# Reading a nanobody interface with a BrnT family toxin

The target is a bacterial toxin of the BrnT family. The site combines an exposed stretch of β-strand, whose backbone offers hydrogen bonds, with hydrophobic side chains on neighbouring strands and helices.

Target sequence: MKFEWDENKAQSNLEKHKISFELAKELFKEPTVLSFQDNRFEYGEIREVAIGELYGVCLYVVFTLRGNIIRIISARKASVKERKAYYEYFKRTANRNSEENEGRGN

Starting nanobody sequence: QLQLQESGPGLVKPSETLSLTCTVSGGSVVSVLLYLGWIRQPPGKGLEWIGDIYNGRNILYNPSLENRVTISVDTSKNQFSLKLSSVTAADTAVYYCARSRLTIGLERIIDVRGQGTLVTVSS

A model of the two together, with the target as the first chain:
């Protein structure tokens, strides 16, 4: 697993969000990391988000894939809404076979 | 570019183990952020999720099947496999291997799917 980033962006991200890209890189090794494509805006490249917990903190990392290279664009703490959605994903997986089977993929 | 191909027996006897293999081409089974898994469609019913592998370590199974399902990876052959033990007629279905993605709302969607293979459980 290979990583790259712009060092100036890494420094500004550290100053702004107090999250280093070296720390964000560790998130991708966590077994519970989730990722999704961010299609809300037209970007030059497809942007993806990794969300997951590391050292008791839920991180939100924006990246792109270039083959097998992960290019980190930004990293911050997840918002309350984003963190809630992350934990609800695992609740939904555990509850898929309970009372309601709506045919939604998990 | 990514292509998925199911293989395995189309007929399985009750109480035996259903065993399927998915061959991956145009990508690696251990690629980062790759959700690979199995789904099935019983006759006249909707799709049912069986289980996923993520990053080779985060294996999640459908709780209703959890006790009977094993999903494994063979990186040397670029394959992943499904075993479903103690089958009954209720396990008759078209089985697909699939790559999935999550939406921004963390809901699962299938973006690449194999052709599917019918497995019939019959005595």
């Amino acid at each position: 697993m290979k990583f790259e980033w712009d060092e100036n962006k890494a420094q500004s991200n550290l100053e702004k969000h107090k999250i280093s890209f070296e720390l964000a890189k560790e998130l991708f090794k966590e077994p519970t990391v989730l990722s999704f494509q961010d299609n809300r805006f037209e970007y030059g490249e497809i942007r993806e988000v990794a969300i997951g917990e590391l050292y008791g903190v839920c991180l939100y990392v924006v990246f792109t894939l270039r083959g097998n290279i992960i290019r980190i664009i930004s990293a911050r703490k997840a918002s309350v809404k984003e963190r809630k959605a992350y934990y609800e994903y695992f609740k939904r997986t555990a509850n898929r076979n309970s009372e309601e089977n709506e045919g939604r993929g998990n | 570019q990514l292509q998925l191909q199911e293989s395995g027996p189309g007929l399985v006897k009750p109480s035996e183990t259903l065993s399927l293999t998915c061959t991956v081409s145009g990508g690696s089974v251990v690629s980062v952020l790759l959700y690979l898994g199995w789904i099935r469609q019983p006759p006249g019913k909707g799709l049912e999720w069986i289980g996923d592998i993520y990053n080779g370590r985060n294996i999640l199974y459908n709780p209703s099947l959890e006790n009977r399902v094993t999903i494994s990876v063979d990186t040397s052959k670029n394959q992943f496999s499904l075993k479903l033990s103690s089958v009954t007629a209720a396990d008759t279905a078209v089985y697909y291997c699939a790559r999935s993605r999550l939406t921004i709302g963390l809901e699962r969607i299938i973006d690449v799917r194999g052709q599917g293979t019918l497995v019939t459980v019959s005595s």

All structures and binding effects described here are inferred by computation, not observed in experiments. Residues are numbered sequentially along each chain, not by an antibody scheme.

At the start, the nanobody's first binding loop, CDR1, lies against target Phe28 and Ser35. CDR2 sits by target Pro31 and Val33, and CDR3 covers target Phe36 and Tyr89. Each variant is compared with the parent sequence, meaning the best design up to that point.

## 1. L106G

Replacing CDR3's Leu106 with glycine is predicted to be strongly deleterious. The leucine rests against target Leu34, Phe36, Ala85 and Tyr89, and its backbone hydrogen-bonds to target Arg92. The variant cannot be placed reliably, but glycine probably both empties this hydrophobic patch and loosens the loop.

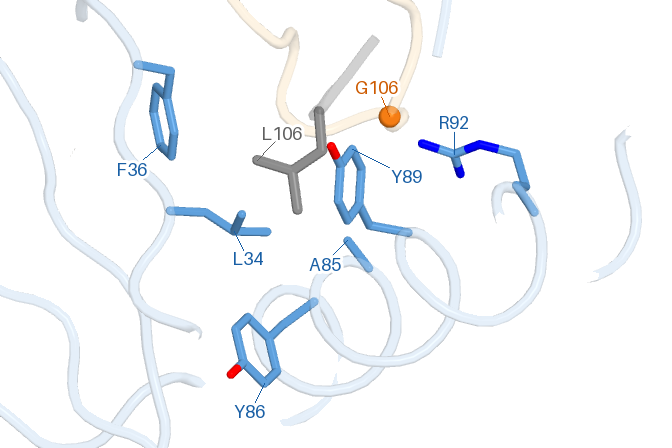
L106G laid onto the parent's pose near target Leu34, Phe36 and Tyr89, with the old side chain gray, the new residue orange and target residues blue. Each close-up shows one of several predicted models, with close polar atoms joined by dashes; the discussion ignores those that don't recur across predictions.

## 2. V32E

With V32E in CDR1, computed binding goes down. The parent's valine touches target Met1 and Ile70, both nonpolar. No dependable pose emerges for glutamate, whose charge is likely costly to bury among such neighbours.

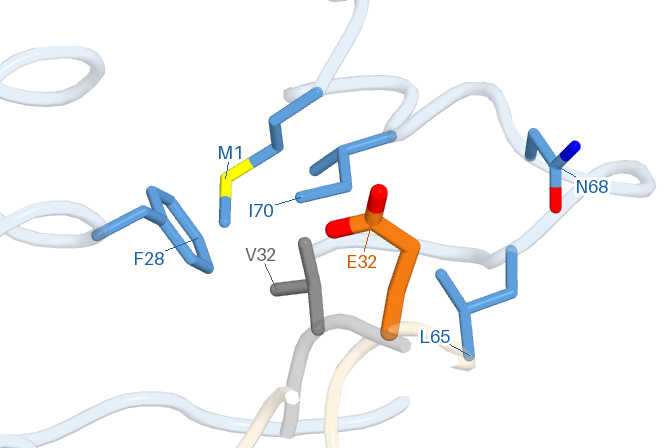
V32E beside target Met1, Phe28 and Ile70.

## 3. R101N and L102G

This pair of CDR3 replacements comes out far behind in the prediction. In the parent sequence, Arg101 lies against target Gln37, and Leu102 against target Leu34 and Tyr89. Losing the leucine's packing is a plausible cause, but the variant's pose is uncertain and the two effects cannot be separated.

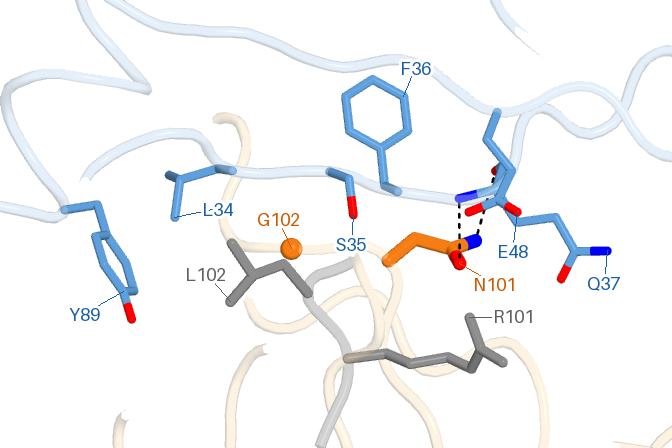
R101N and L102G near target Leu34, Gln37 and Tyr89.

## 4. V32M, R101I and T103W

Predicted binding is greatly reduced by these three replacements. They alter the binder's Val32, next to target Met1 and Ile70; its Arg101, against target Gln37; and its Thr103, which only grazes target Phe36. Added bulk may crowd the interface, though there is no trustworthy pose to confirm it.

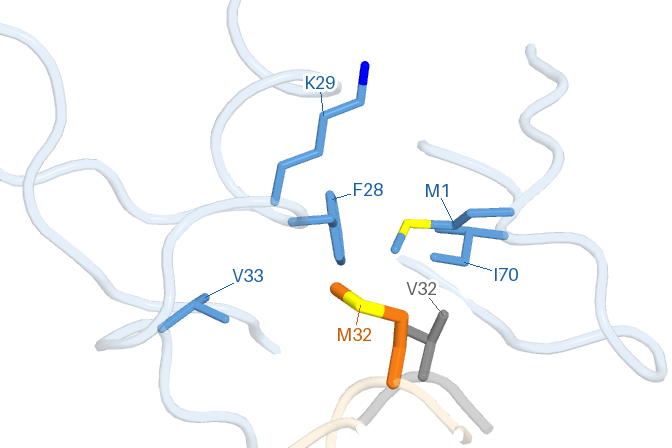
V32M laid onto the parent's pose, near target Met1, Phe28 and Ile70.

## 5. V32I, L33F and N58Y

Together, these replacements are predicted to be beneficial. In CDR1, Ile32 keeps target Met1 and trades Ile70 for Phe28 and Val33, while the binder's Phe33 settles against target Phe28, Phe63 and Ile70. In CDR2, position 58 gives up a hydrogen bond to the target's Pro31 backbone and reaches target Phe90 and Thr93.

Larger nonpolar surfaces may fit these patches better, but the whole nanobody shifts and CDR3 loses some packing, so no single replacement earns the credit. All three are carried forward.

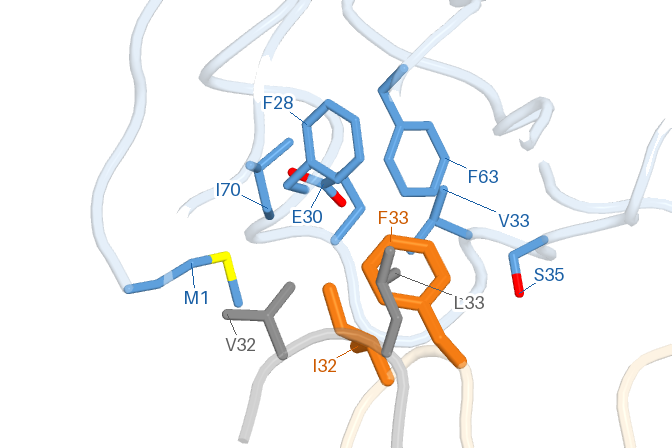
V32I and L33F among target Met1, Phe28, Val33, Phe63 and Ile70.

## 6. R101K

Computed binding goes up with R101K. Where the binder's arginine leans on target Gln37, lysine forms a salt bridge with target Glu48. Both side chains are positive, so the gain probably reflects better placement of the charge. Lys101 joins the parent sequence.

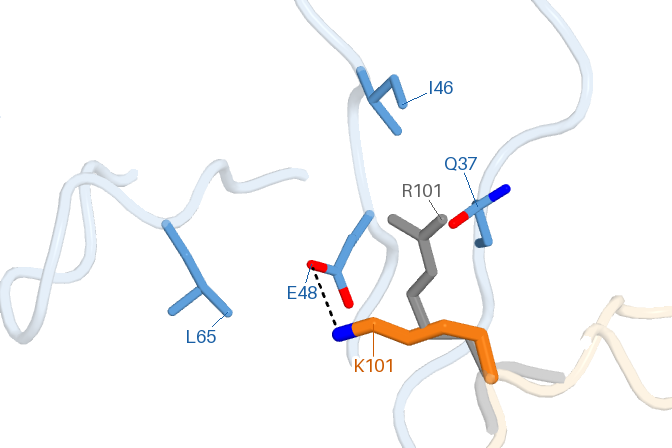
R101K with target Gln37 and Glu48.

## 7. L60Y

The CDR2 replacement L60Y comes out behind in the prediction. Leucine fits against Tyr89, Arg92 and Thr93 on a target helix, whereas tyrosine hydrogen-bonds to the target's Pro31 backbone. The nanobody moves, gaining some CDR3 packing but losing its salt bridge to target Glu48 and the contact of its Tyr58 with target Phe90. The ring may be too large for leucine's place.

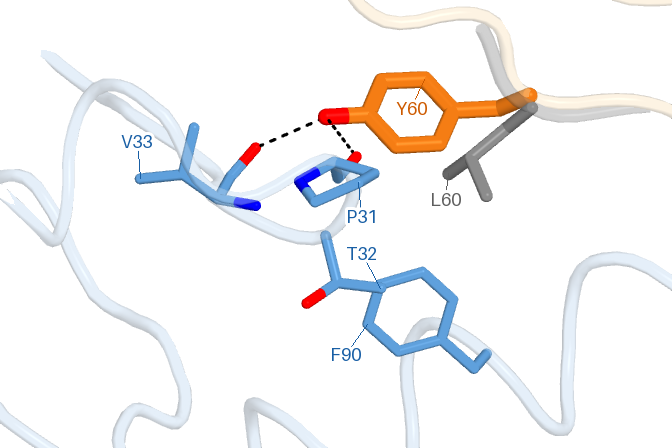
L60Y near target Pro31 and Phe90, with the parent laid onto the new pose.

## 8. I32V, Y58R and K101L

This combination is predicted to be highly deleterious. Binder Val32 returns to target Met1 and Ile70, leaving Phe28 and Val33. Binder Arg58 lies on target Pro31 instead of Phe90, and the uncharged binder Leu101 cannot pair with target Glu48. With all three loops altered and the pose displaced, the cost may well be shared.

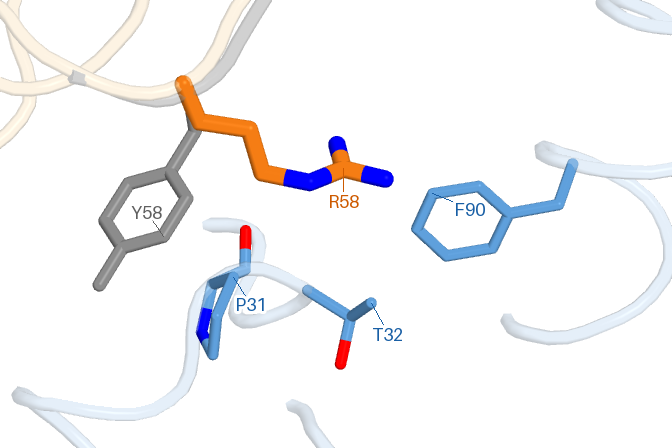
Y58R near target Pro31 and Phe90, with the parent laid onto the new pose.

## 9. I104V

Shortening CDR3's Ile104 to valine reduces predicted binding. Isoleucine presses against target Phe36, while valine instead makes a backbone-to-backbone hydrogen bond with target Gln37. Binder Leu106 picks up contact with that phenylalanine, and binder Ile32 gains a hydrogen bond to target Ser35, yet these apparently do not repay the lost packing.

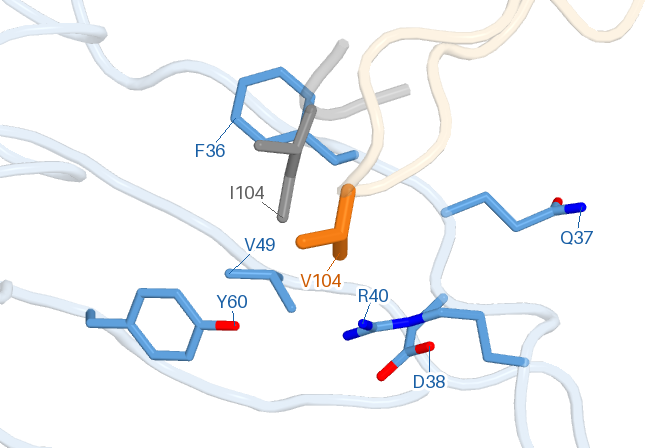
I104V beside target Phe36 and Gln37.

## 10. Y35F and Y61W

Computed binding drops sharply with this pair. Binder Phe35 still meets target Tyr89 but lacks the hydroxyl that bonds to the target's Ser35 backbone. Binder position 61, previously without a stable partner, now reaches target Arg96, and the pose changes. The missing hydrogen bond is a reasonable suspect, although the tryptophan could also contribute.

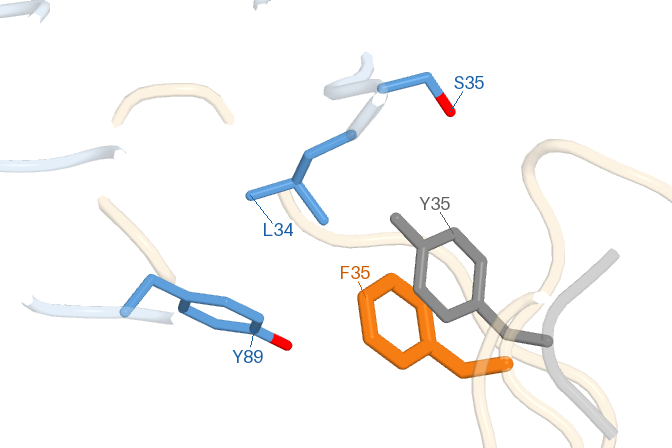
Y35F with target Leu34, Ser35 and Tyr89.

## 11. I32W and L102W

The double tryptophan variant falls far behind in the prediction. Binder Trp32 retains target Met1 but loses Phe28 and Val33. Binder Trp102 contacts target Leu34 and hydrogen-bonds to target Tyr89, giving up leucine's contact with target Phe36 and its backbone bond to target Gln37. The big rings seem to push the nanobody into a poorer fit.

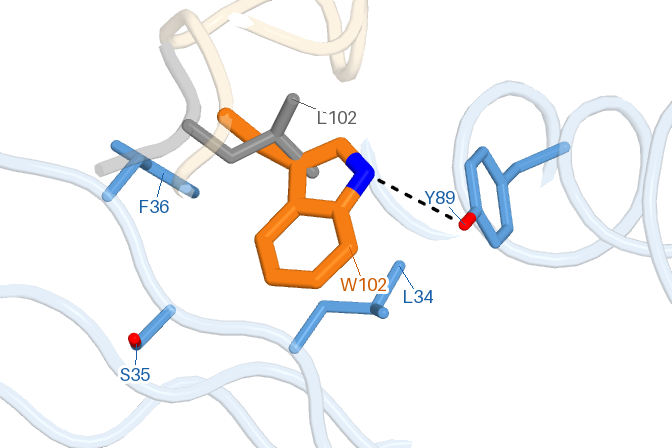
L102W near target Leu34, Phe36 and Tyr89.

## 12. I104A

Alanine at binder position 104 is predicted to be strongly deleterious. It only brushes target Phe36 and Gln37, and the nanobody shifts. Isoleucine, valine and alanine rank in order of size, suggesting that this position needs enough reach to cover the target's Phe36 ring.

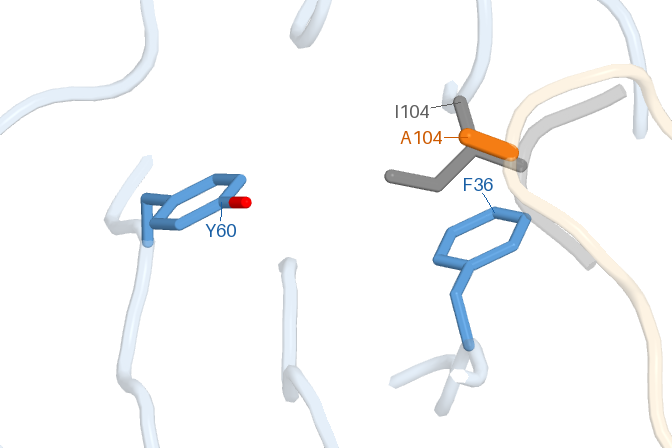
I104A with target Phe36 and Tyr60.

## 13. Y35E and L102W

Predicted binding is reduced with Y35E and L102W. Binder Glu35 loses the hydrogen bond to target Ser35 and most contact with target Tyr89, and the salt bridge to target Glu48 disappears as the pose moves. Here binder Trp102 preserves leucine's contacts with target Phe36, Gln37 and Tyr89, which points tentatively to position 35 as the source of the loss.

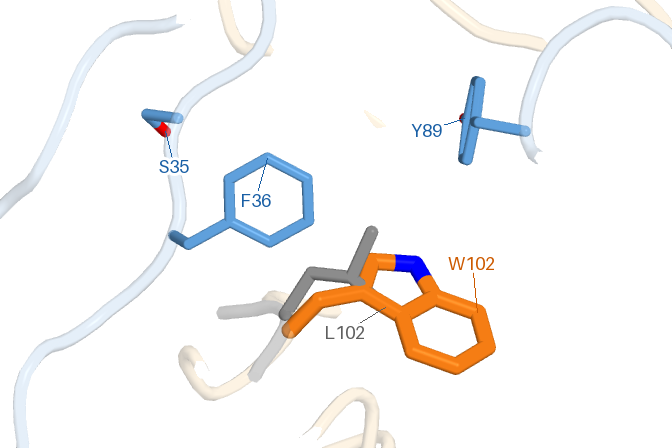
L102W beside target Ser35, Phe36 and Tyr89.

## 14. Y35F and Y58N

Replacing these two binder tyrosines sends computed binding far down. Phe35 cannot bond to the target's Ser35 backbone and now scarcely reaches target Tyr89. Binder Asn58 leaves target Phe90 for a hydrogen bond to the target's Pro31 backbone. Both changes plausibly loosen the hold on the target helix.

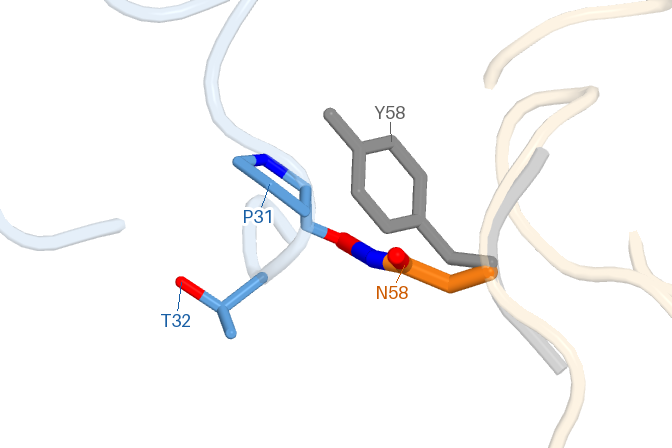
Y58N near target Pro31 and Thr32, with the parent laid onto the new pose.

## 15. Y35F, I59P and L60N

This variant comes out far behind in the prediction. In the parent sequence, Tyr35 bonds to target Ser35, Ile59 skims target Thr93, and Leu60 rests on the target helix. The variant has no reliable pose, so the explanation is open: a missing hydroxyl and a backbone constrained by proline are both candidates.

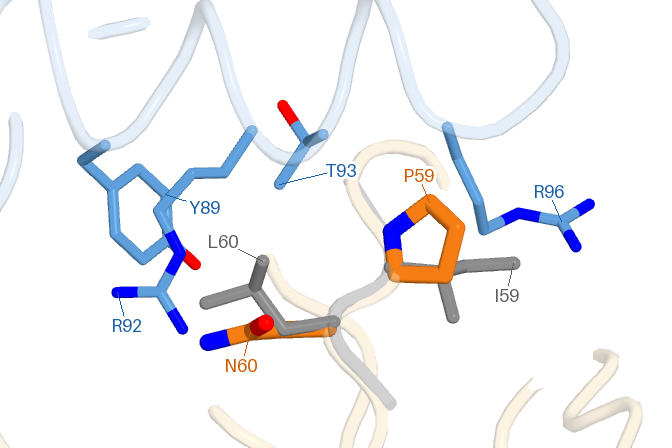
I59P and L60N laid onto the parent's pose, near target Tyr89, Arg92 and Thr93.

## 16. L60N

On its own, L60N is predicted to be neutral. Asparagine gives up leucine's contacts with target Tyr89 and Arg92, but stays against target Thr93 and hydrogen-bonds to it. A polar side chain of similar size thus seems acceptable, suggesting that the previous variant's loss involves its other replacements. The parent sequence keeps Leu60.

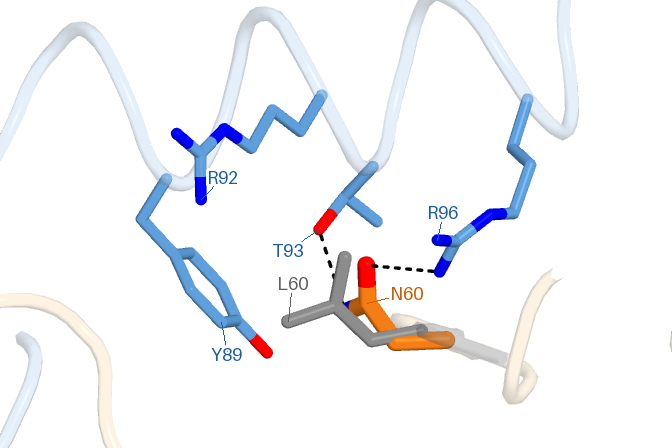
L60N with target Tyr89, Arg92 and Thr93.

## 17. L34Y

Predicted binding is greatly improved by L34Y in CDR1. The binder's leucine has no consistent target contact, and tyrosine only grazes target Ser35, so direct contacts do not explain the gain. Hydrogen bonds do appear elsewhere: from the binder's Ile32 backbone to target Ser35, and from its Tyr54 and Tyr58 to the backbones of target Ser35 and Pro31, respectively. The new ring may help position these neighbours, and it is carried forward.

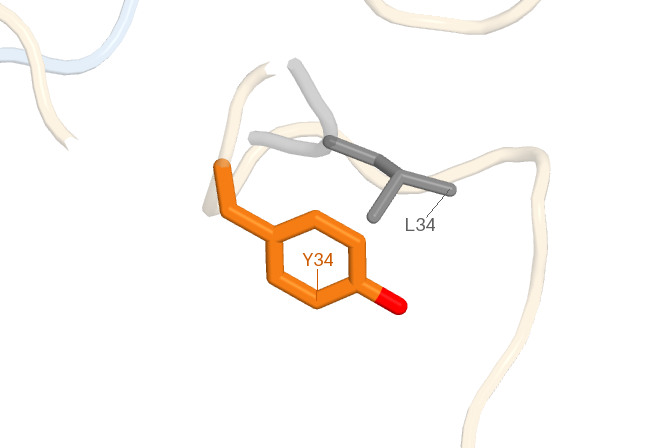
L34Y, with no target residue close enough to be drawn.

## 18. N55Y, R57L and I104L

These replacements are predicted to be very deleterious. Binder Tyr55 makes fuller contact with target Pro31, but binder Leu57 loses arginine's glancing contacts, and binder Tyr58 no longer bonds to that proline's backbone. Binder Leu104 still touches target Phe36. A disturbed CDR2 may be responsible, though these modest changes hardly account for so large a loss.

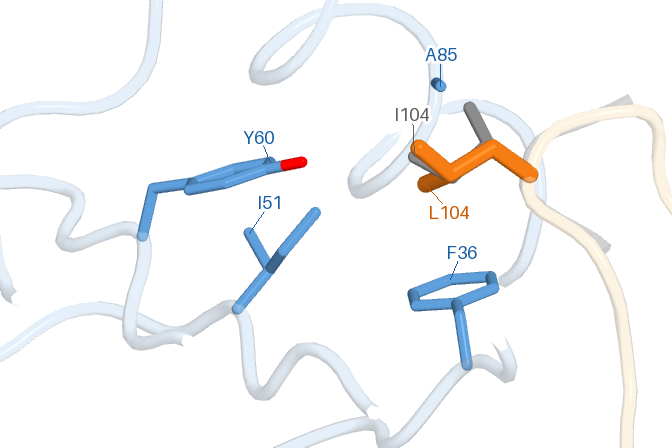
I104L near target Phe36, Ile51 and Ala85.

## 19. Y61R and K101N

This pair comes out ahead in the prediction. Binder Arg61 drops the contacts that tyrosine makes in the current parent with target Ala94 and Arg96. Binder Asn101 stays against target Gln37 without the salt bridge to target Glu48. Meanwhile, binder Ile104 gains contact with target Asp38 and Arg40, so CDR3 may be better seated. Neither replacement can be credited alone, and both are kept.

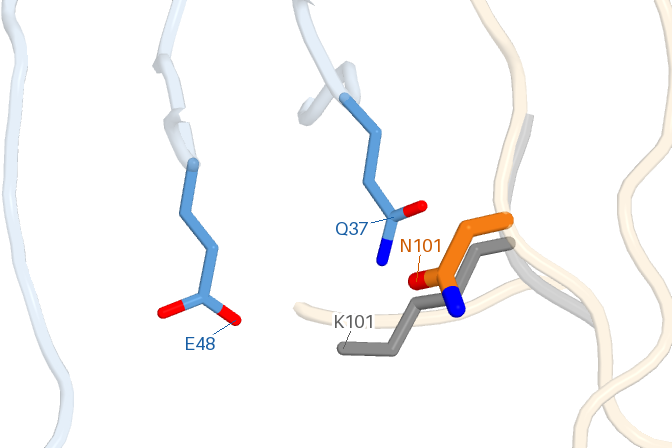
K101N with target Gln37 and Glu48.

## What this target wants from a binder

Variant 19 is the best design overall, with predicted binding far above that of the start. It carries V32I, L33F, L34Y, N58Y, Y61R and R101N.

Final sequence: QLQLQESGPGLVKPSETLSLTCTVSGGSVVSIFYYLGWIRQPPGKGLEWIGDIYNGRYILRNPSLENRVTISVDTSKNQFSLKLSSVTAADTAVYYCARSNLTIGLERIIDVRGQGTLVTVSS

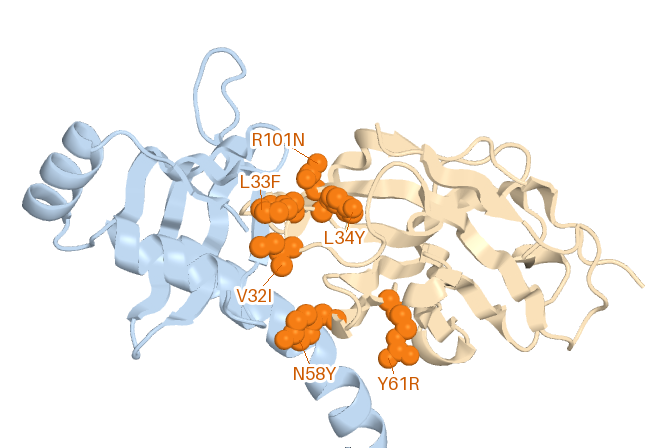
The final complex, with the target pale blue, the binder pale orange and side chains that differ from the start as orange spheres.

In CDR1, the predictions favor hydrophobic Ile32 and Phe33 against the patch around target Phe28, with Tyr34 apparently giving indirect support. They also favor tyrosines that combine packing with hydrogen bonds to the target backbone, as binder Tyr35, Tyr54 and Tyr58 do. Every variant lacking Tyr35 falls behind, although each carries other replacements too.

In CDR3, the predictions favor Leu102, Ile104 and Leu106, sizeable aliphatic side chains gathered around target Phe36. Binder position 101 need not be charged, since asparagine serves alongside Arg61. Facing the target helix, binder position 60 accepts a medium-sized leucine or asparagine, while framework Glu66 forms a salt bridge with target Arg96 whose contribution is untested.

The predictions disfavor trimming the hydrophobic side chains of CDR3, placing a negative charge at binder position 32, or putting a large ring at 60. Tryptophans at binder positions 32 and 102 also fare poorly in the combinations tried. Overall, they favor side chains sized to the target's nonpolar patches, with tyrosine hydroxyls meeting its exposed backbone.